# Strand, Loops and Helix: Designing a Minibinder for a DUF3467 Domain

## An arginine on an exposed strand

In the middle of this site, on an exposed target strand, sits an arginine: a long, charged side chain that a binder must cover without wasting its polar end. The target is a bacterial DUF3467 domain-containing protein. Its structures here are computed models, and the binding outcomes are likewise predictions, with no laboratory affinity measurements behind them.

Target sequence: MNDKPKGKPAFPPLVIPEDLVPKYSNLTRISHTPSEIILDFSALLPGSKPEVVSRVLMSPVGAKMFYRALGENLARYEASYGSIQLPNSNTALAHSLFKNVHPPERPEDKEPPDPQEPENEE

The arginine is R29, and its strand runs from N26 to H32. On one side lies a loop containing L44, L45, P46 and P50. On the other are a loop with P87, N88 and T91, a helix presenting L93, A94, L97 and F98, and a further loop at V101 to P103.

The starting design was a 93-residue minibinder, the first template.

Starting sequence: MPIYITLFITGGLDDEDFEWLLEEIERYMADPDVFLTVYVSAPIDDNITGLIFRRERDGDEFRNILYILYRDGDDEYLIIIDLDDDSVIIIRR

Co-folded model of the target and the binder:
């Protein structure tokens, strides 16, 4: 049996500074380079141009692990407090639009419009 | 080299925020290397309850499609707008 190592701890605890200011985010921009995933967090505020308030860079492996860990934490949240209600099922709409709905045909490429359909307007 | 960008919005949008979003989509669409997806998971006004924008590849061309969930009382509609030719399809759900 290998005796446990003694001395200083292998990993110091995470420090959360007492003066850490939380930032609200309701607009997130996700992009990447070949080496990094970029998360830009910002807030849409009335009367002002939105600006990025926090940019976080992750390796591709780190971002994939973050995605998984966030999903696990949200599942625990829902187990404790009930399902997270999305307004008007926009997430379900997104899945439906991406998987089940085709783009409209252009007016030149389809049947003539009938009176019940909207006219081609801007 | 393709550039993939996703925006998602979870706060309510007033008219000014919505105009900003449309202008932002237009700015990204000006770059042919950008493949933008936008999700709005929040009410936009009394009738528009959700929105998705996607730039999609269609053969050798791109299509820029806006999907709007529209609610009028108990009736729900999916409005599908091709932003390149301004065609509109309305599907009652």
């Amino acid at each position: 049996m290998n005796d446990k190592p003694k001395g200083k701890p292998a990993f110091p605890p995470l420090v959360i500074p007492e003066d850490l200011v939380p930032k609200y985010s309701n607009l997130t921009r996700i992009s990447h380079t070949p080496s990094e995933i970029i998360l830009d967090f910002s807030a849409l505020l009335p009367g002002s141009k939105p600006e990025v308030v926090s940019r976080v860079l992750m390796s591709p492996v780190g971002a994939k692990m973050f995605y998984r860990a966030l999903g696990e934490n949200l599942a625990r949240y829902e187990a404790s407090y009930g399902s997270i209600q999305l307004p008007n099922s926009n997430t379900a709409l997104a899945h439906s639009l991406f998987k089940n709905v085709h783009p409209p045909e252009r007016p030149e490429d389809k049947e003539p419009p009938d009176p019940q359909e909207p006219e081609n307007e801007e | 080299m393709p550039i993939y960008i996703t925006l998602f919005i979870t706060g309510g949008l007033d008219d000014e925020d919505f105009e900003w979003l449309l202008e932002e989509i237009e700015r990204y669409m000006a770059d042919p290397d950008v493949f933008l997806t936008v999700y709005v998971s929040a009410p936009i006004d009394d009738n528009i309850t959700g929105l998705i924008f996607r730039r999609e590849r269609d053969g050798d061309e791109f299509r820029n499609i806006l999907y709007i969930l529209y609610r009028d009382g108990d009736d729900e509609y999916l409005i599908i707008i091709d932003l390149d030719d301004d065609s509109v399809i309305i599907i009652r759900r």

Its first strand paired with the target strand through backbone hydrogen bonds from T6 to I30 and F8 to T28. Binder residues I5 and L7 covered R29, and Y28 hydrogen-bonded to it. W20 met the L44 loop, while I52, Y67 and L78 faced L97 on the helix. In each trial below, substitutions were made in the current template and the result was compared with it.

## The proline loop and the first strand

Trial 1, Y39E with S41N and F62V — predicted effect: neutral for binding. The template was kept. Binder S41 had only grazed target P87, and N41 rested on it more fully. E39 brushed H95, where Y39 had touched nothing steadily, and position 62 had no steady contact before or after. The pose shifted, and L69 exchanged L93 for T91. Perhaps the firmer loop contact was offset by that lost leucine contact.

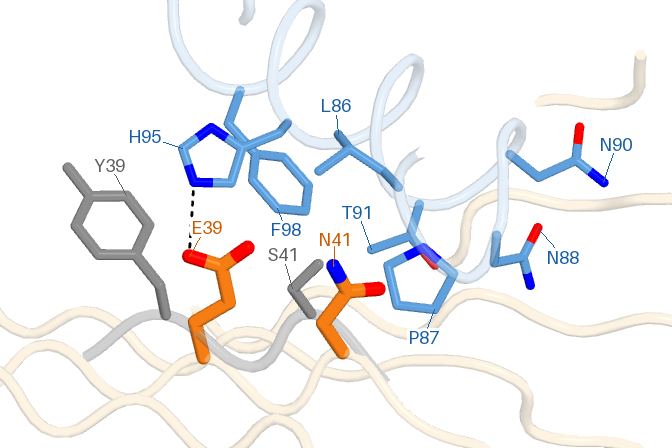
Y39E and S41N near target residues P87, N88, H95 and F98, with the old side chains gray, the new ones orange and the target's residues blue. Each close-up shows one of several predicted models, with close polar atoms joined by dashes; a bond that most other predictions lack is treated as absent in the text.

Trial 2 combined F8L, G11D and E56R. All told, the variant was predicted to bind the target more strongly, and it became the template. L8 kept the backbone hydrogen bond to T28 but lost F8's packing on T28 and I30. G11 had barely met N26; D11 hydrogen-bonded to both Y24 and N26. Position 56 had no steady contact either way. The polar D11 probably suited its polar neighbors, though the three changes were not separated.

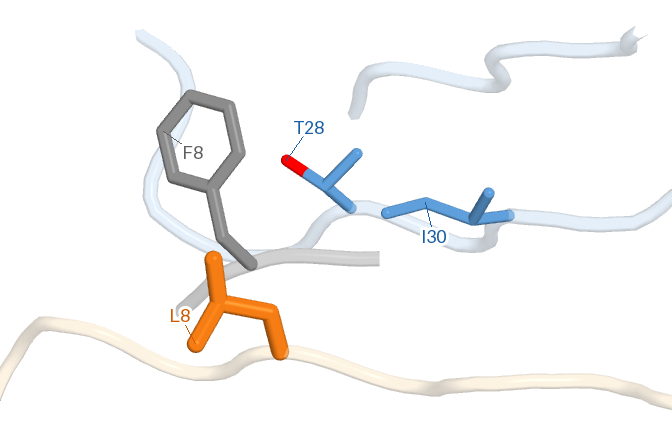
F8L beside target residues T28 and I30.

Trial 3 brought in L7M, T49A and Y67R. According to the structural model, this set sharply decreased binding to the target, and the template stood. In the template, L7 covered R29, T49 grazed N88 and Y67 lay against L97. The variant could not be placed reliably, so its new contacts cannot be read. A charged arginine facing L97 is a plausible culprit, but any of the three might have contributed.

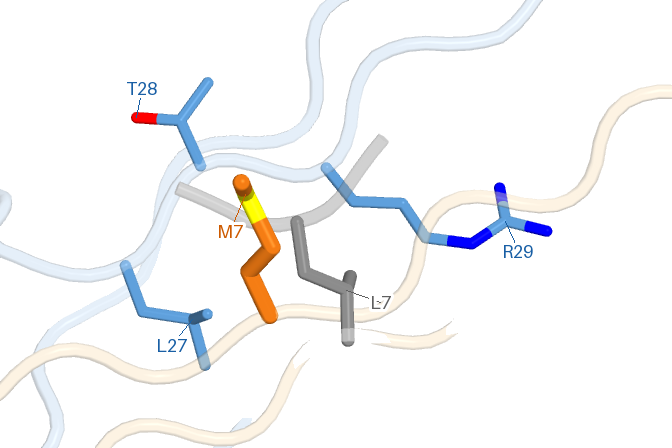
L7M near target residues L27, T28 and R29, with the variant laid onto the earlier design's pose.

Trial 4 tested L7Q, R56H and L69M. Swapping them in was predicted to leave the binder a weaker binder of the target, so the template was unchanged. Q7 still covered R29 and added a hydrogen bond to it. M69, however, merely brushed S89, where L69 had packed on N88 and L93, and Y67 lost L97. H56 gained only a slight touch on F98. The lost nonpolar contacts at the helix may have outweighed the new hydrogen bond.

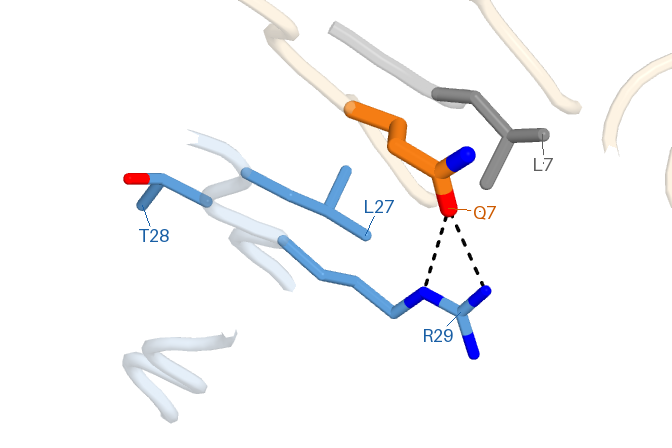
L7Q near target residues L27, T28 and R29.

## The leucine loop and its surroundings

Trial 5 introduced L13S, W20M and I65M. With these in place, predicted binding fell steeply, and the template remained. L13 had rested on L44, and W20 had covered L27, L44 and P50; I65 had no steady partner. No trustworthy pose emerged for the variant. Its loss fits the removal of a broad aromatic side chain from a nonpolar patch, but L13S changed the same neighborhood.

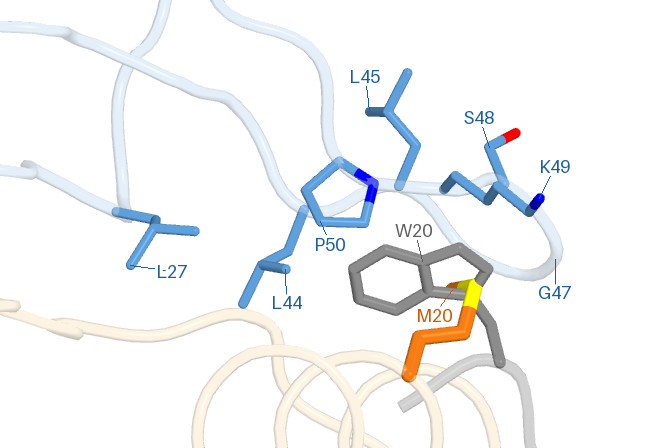
W20M among target residues L27, L44, L45 and P50.

Trial 6, L8Y with R54T and I89K — predicted effect: unfavorable for binding. The template was retained. Y8 preserved the backbone hydrogen bond to T28. T54 gave up only R54's faint contact with V101, and position 89 had no steady contact in either model. The pose moved, but these contacts do not explain the decline.

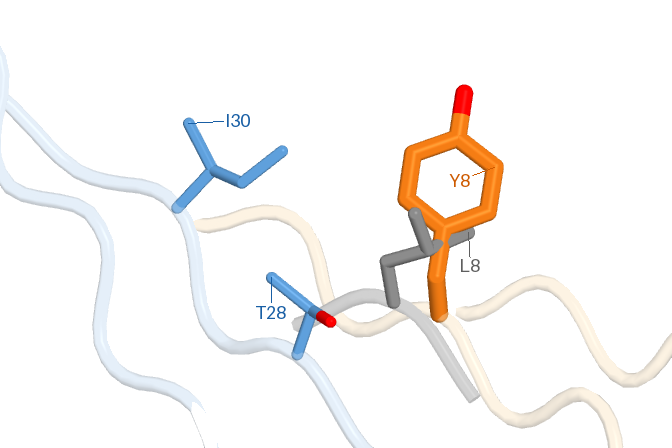
L8Y beside target residues T28 and I30.

Trial 7 paired D17Q with S41N. All told, the variant was predicted to bind the target more strongly, and both substitutions entered the template. D17 had packed on L44; the side chain of Q17 instead hydrogen-bonded to the backbone of L45. N41 settled against F98, where S41 had only skimmed P87. Trading a charged carboxylate for a neutral amide may suit this leucine-bearing loop, although N41 changed at the same time.

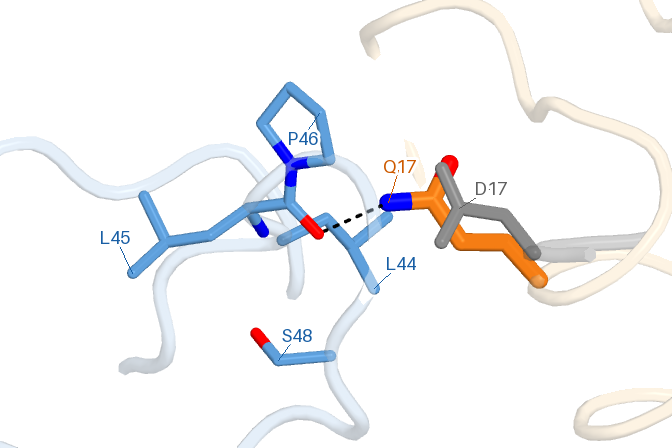
D17Q near target residues L44, L45, P46 and S48.

## From the strand's histidine to the helix

Trial 8 joined Y4K, E16I and L78M. According to the structural model, the combination greatly decreased binding to the target; the template was kept. K4 still lay against H32, and I16 gained packing on G47 and S48. M78 touched A94 but gave up L78's contacts with L93 and L97. D11 no longer packed on Y24, nor Y67 on L97. Reduced nonpolar contact with the helix is a likely contributor.

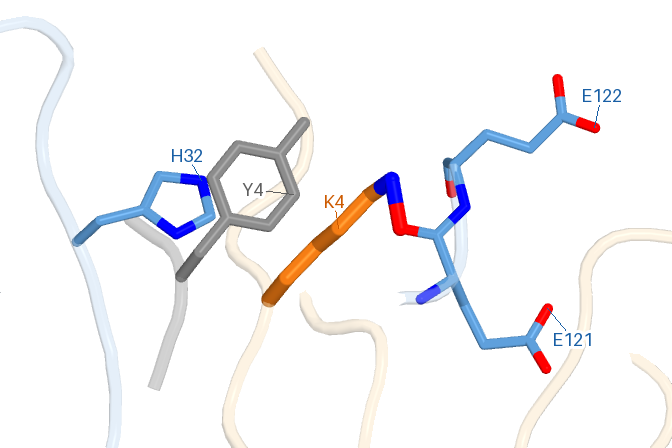
Y4K near target residues H32, E121 and E122.

Trial 9 comprised Y39M, R54Y and I80Y. Swapping them in was expected to leave the binder a weaker binder of the target, and the template stayed as it was. Y39 had packed on V101 and R54 had brushed it; neither replacement made a steady contact. Position 80 was idle before and after. The lost hold on the V101 loop offers a reasonable, if unproven, explanation.

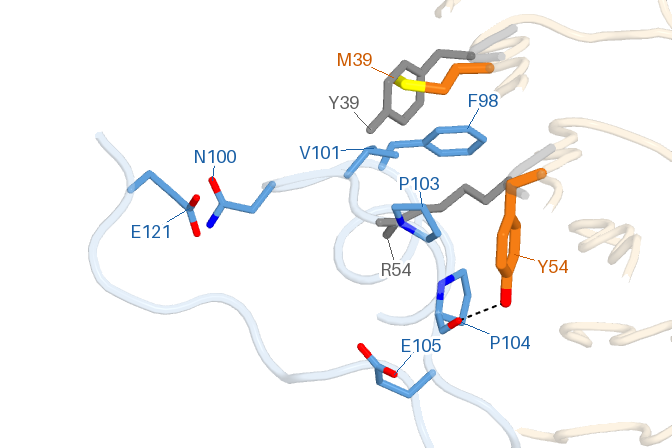
Y39M and R54Y near target residues F98, N100, V101 and P103.

Trial 10 combined Y39E, I52L and I90V. With them in place, predicted binding rose, and all three joined the template. E39 moved from Y39's partner, V101, to F98. L52 kept L97 but lost I52's contact with F98, and position 90 had no steady partner. N41 regained P87 while L78 lost L97. With contacts both won and lost, the model does not show clearly why the set improved.

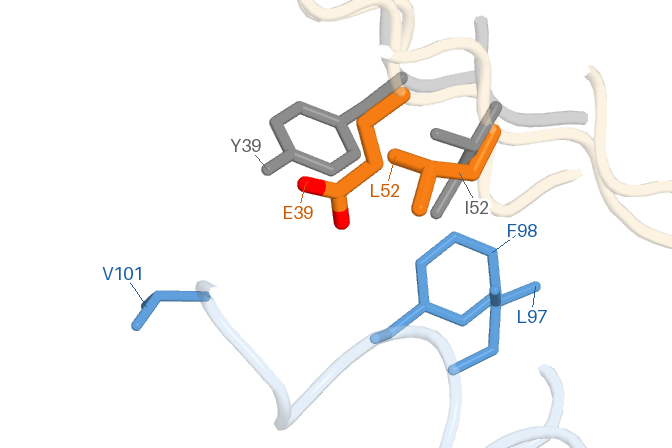
Y39E and I52L near target residues L97, F98 and V101.

## The arginine, the second loop and the helix face

Trial 11, L7A with R54M and R56Q — predicted effect: strongly unfavorable for binding. The template was unchanged. A7 only skimmed L27, T28 and R29. The side chain of R54 had hydrogen-bonded to the backbone of V101 and packed there, while R56 had covered P103; M54 and Q56 held neither. W20 also lost L44. Smaller or less polar side chains probably left this surface undercovered, with no single change to blame.

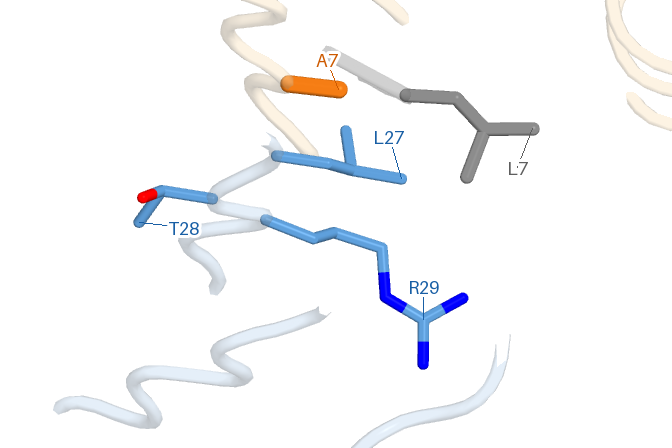
L7A near target residues L27, T28 and R29.

Trial 12 carried R71M and R93A. All told, the variant was predicted to bind the target no differently, so the template was retained. R71's faint touches on N88 and T91 vanished, yet A93 still met target L93 as R93 had. The side chain of R54 gained a hydrogen bond to the backbone of N100, while L69 lost N88. Neither binder arginine appeared essential, at least when both were replaced together.

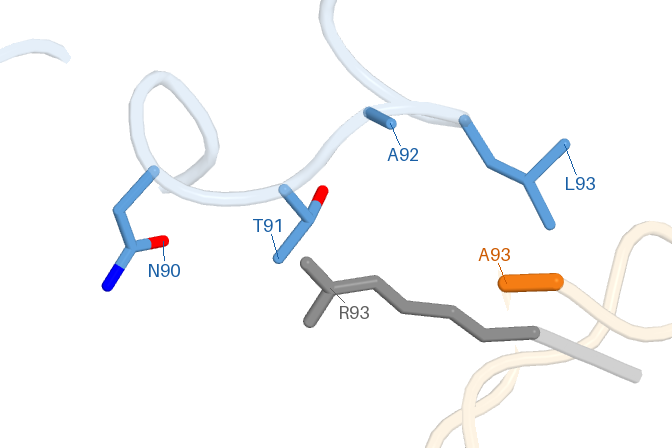
R93A near target residues N90, T91, A92 and L93.

Trial 13 consisted of Q17V, L78W and R93F. According to the structural model, they decreased binding to the target, and the template stood. V17 packed on L44, where Q17 had grazed L44, L45 and P46. W78 reached T91, A94 and F98 but left L93, which F93 and L69 also lost. D11 gained a hydrogen bond from its backbone to N26. The bulky tryptophan may have gained contacts at its neighbors' expense.

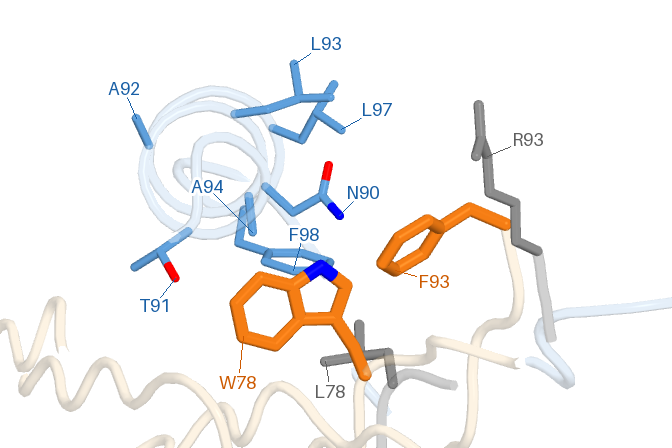
L78W and R93F near target residues T91, L93, A94 and F98.

Trial 14 united D11V, L52F and R56G. Swapping them in was predicted to leave the binder a weaker binder of the target; the template remained. V11 packed on N26 and L44 but lost D11's hydrogen bonds to Y24 and N26. F52 added A94 to L97, while G56 gave up P103. T10 gained a side-chain hydrogen bond to the backbone of N26, and W20 exchanged L44 for K49. Nonpolar V11 probably suited the polar Y24–N26 pair less well.

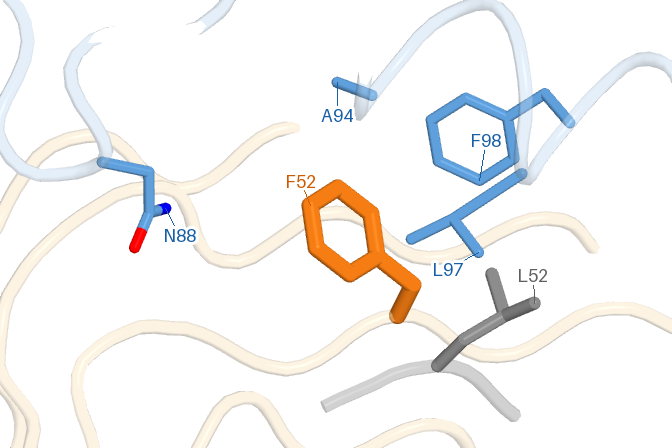
L52F near target residues N88, A94, L97 and F98.

## The strand and loops again

Trial 15 brought together Y4Q, I5V and Q17V. With these in place, predicted binding dropped heavily, and the template was kept. Q4 still met H32, V5 still covered R29, and V17 packed on L44. D11's backbone hydrogen-bonded to N26 and I89 reached P104, while L69 lost N88. The contacts account poorly for so large a fall.

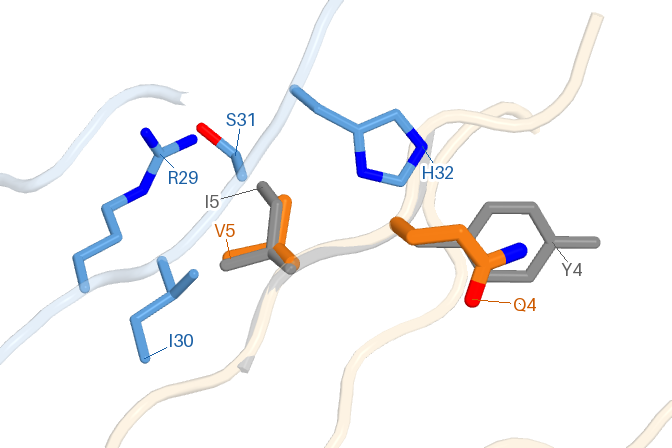
Y4Q and I5V near target residues R29, I30, S31 and H32, with the old binder laid onto the new pose.

Trial 16, L69Y with L78V and D82K — predicted effect: unfavorable for binding. The template was unchanged. L69 had packed on N88, L93, A94, L97 and F98; Y69 merely brushed N90. V78 exchanged L93 for L97, and position 82 had no steady contact in either model. The binder adopted a different pose. Losing a nonpolar side chain from the center of the helix face likely mattered.

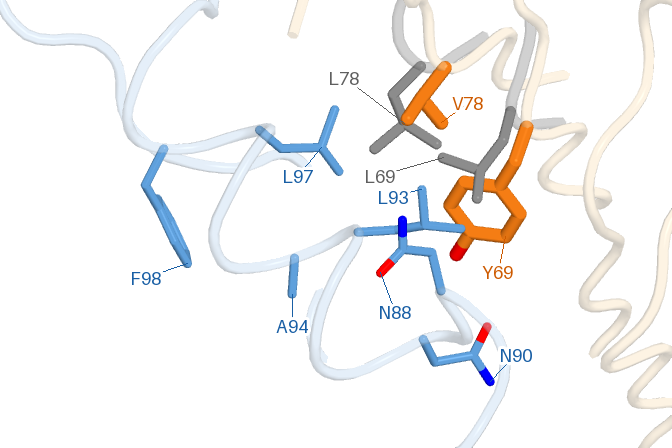
L69Y and L78V near target residues L93, A94, L97 and F98.

Trial 17 coupled D11L with Y67V. All told, the variant was predicted to bind the target much more weakly, and the template stayed in place. L11 packed on N26 but lost the hydrogen bonds to Y24 and N26. V67 moved from L97 to F98, and N41 lost P87. A nonpolar leucine cannot replace the aspartate's polar contacts, though Y67V may share responsibility.

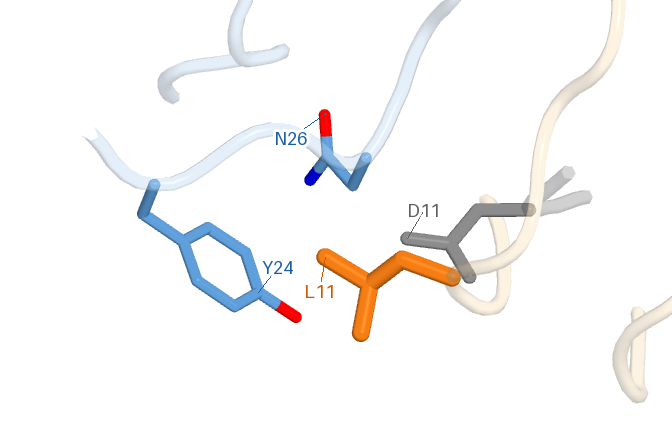
D11L near target residues Y24 and N26.

Trial 18 assembled I5T, L8V and Q17G. According to the structural model, they markedly decreased binding to the target, so the template was retained. T5 touched R29 and S31, and V8 kept its backbone hydrogen bond to T28. G17 only grazed L44, and W20 lost that leucine, although D11's backbone gained a hydrogen bond to N26. Weaker cover of L44 may be part of the cause.

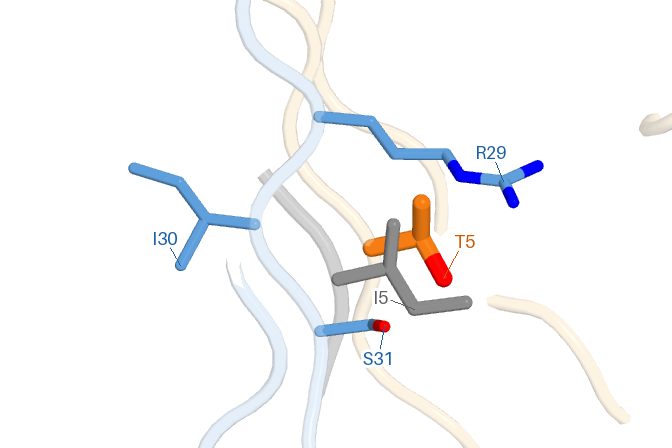
I5T near target residues R29, I30 and S31.

Trial 19 set N41D beside D58N. Swapping them in was expected to leave the binder a weaker binder of the target, and the template stood. N41's side chain had hydrogen-bonded to the backbone of P87 and to N88, while packing on P87 and F98. D41 kept only the packing on P87. Position 58 made no steady contact either way, and L69 lost N88. The neutral amide seems better suited here than a charged carboxylate.

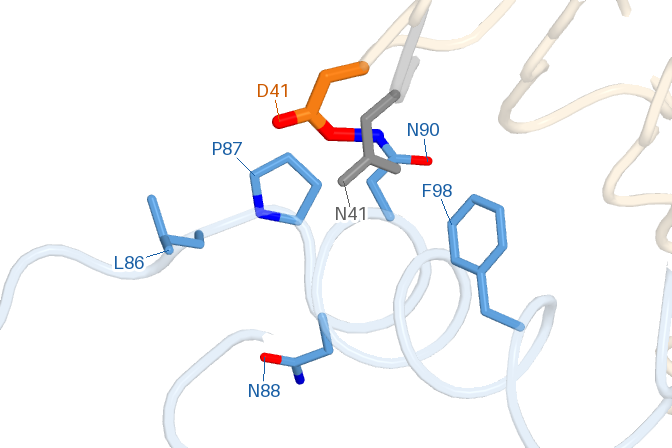
N41D near target residues P87, N88, N90 and F98.

The template from trial 10 was therefore the overall best, predicted to bind far more strongly than the starting design. It carried F8L, G11D, D17Q, Y39E, S41N, I52L, E56R and I90V.

Final sequence: MPIYITLLITDGLDDEQFEWLLEEIERYMADPDVFLTVEVNAPIDDNITGLLFRRRRDGDEFRNILYILYRDGDDEYLIIIDLDDDSVIVIRR

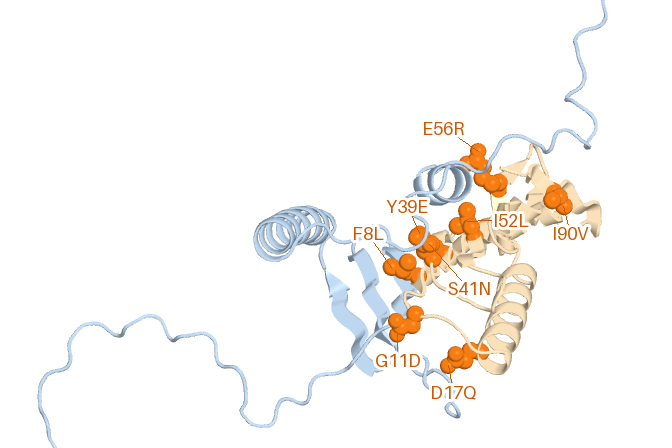
The whole final complex, with the target pale blue, the binder pale orange and the side chains that differ from the start shown as orange spheres.

## What this target wants from a binder

The predictions favor a first binder strand that pairs with target residues N26 to I30 and covers R29 with nonpolar side chains. L7 is the clearest case: M, Q and A all appeared in weaker variants, even though Q added a hydrogen bond. I5 also held its place against V and T. At position 8, L was favored within its group, but the backbone hydrogen bond survived every change there.

Beside the strand, D11 suits Y24 and N26; nonpolar V and L both lost its side-chain hydrogen bonds. W20 covers the nonpolar patch around L44, and Q17 was preferred to D, V and G, always alongside other changes.

Toward the helix, L69, L78 and Y67 supply nonpolar and aromatic contact, and every replacement tried came in a weaker variant. L52 is a less certain preference. At the loops, N41 offers a neutral amide to P87 and N88, while R54 and R56 reach V101 and P103. E39 was neutral in one set and part of a gain in another, so its own value remains open.

The predictions advise against trimming the side chains over R29 and L44, placing nonpolar residues at position 11, or disturbing the leucine contacts on the helix. Because most substitutions were tested in groups, these are preferences to test one at a time.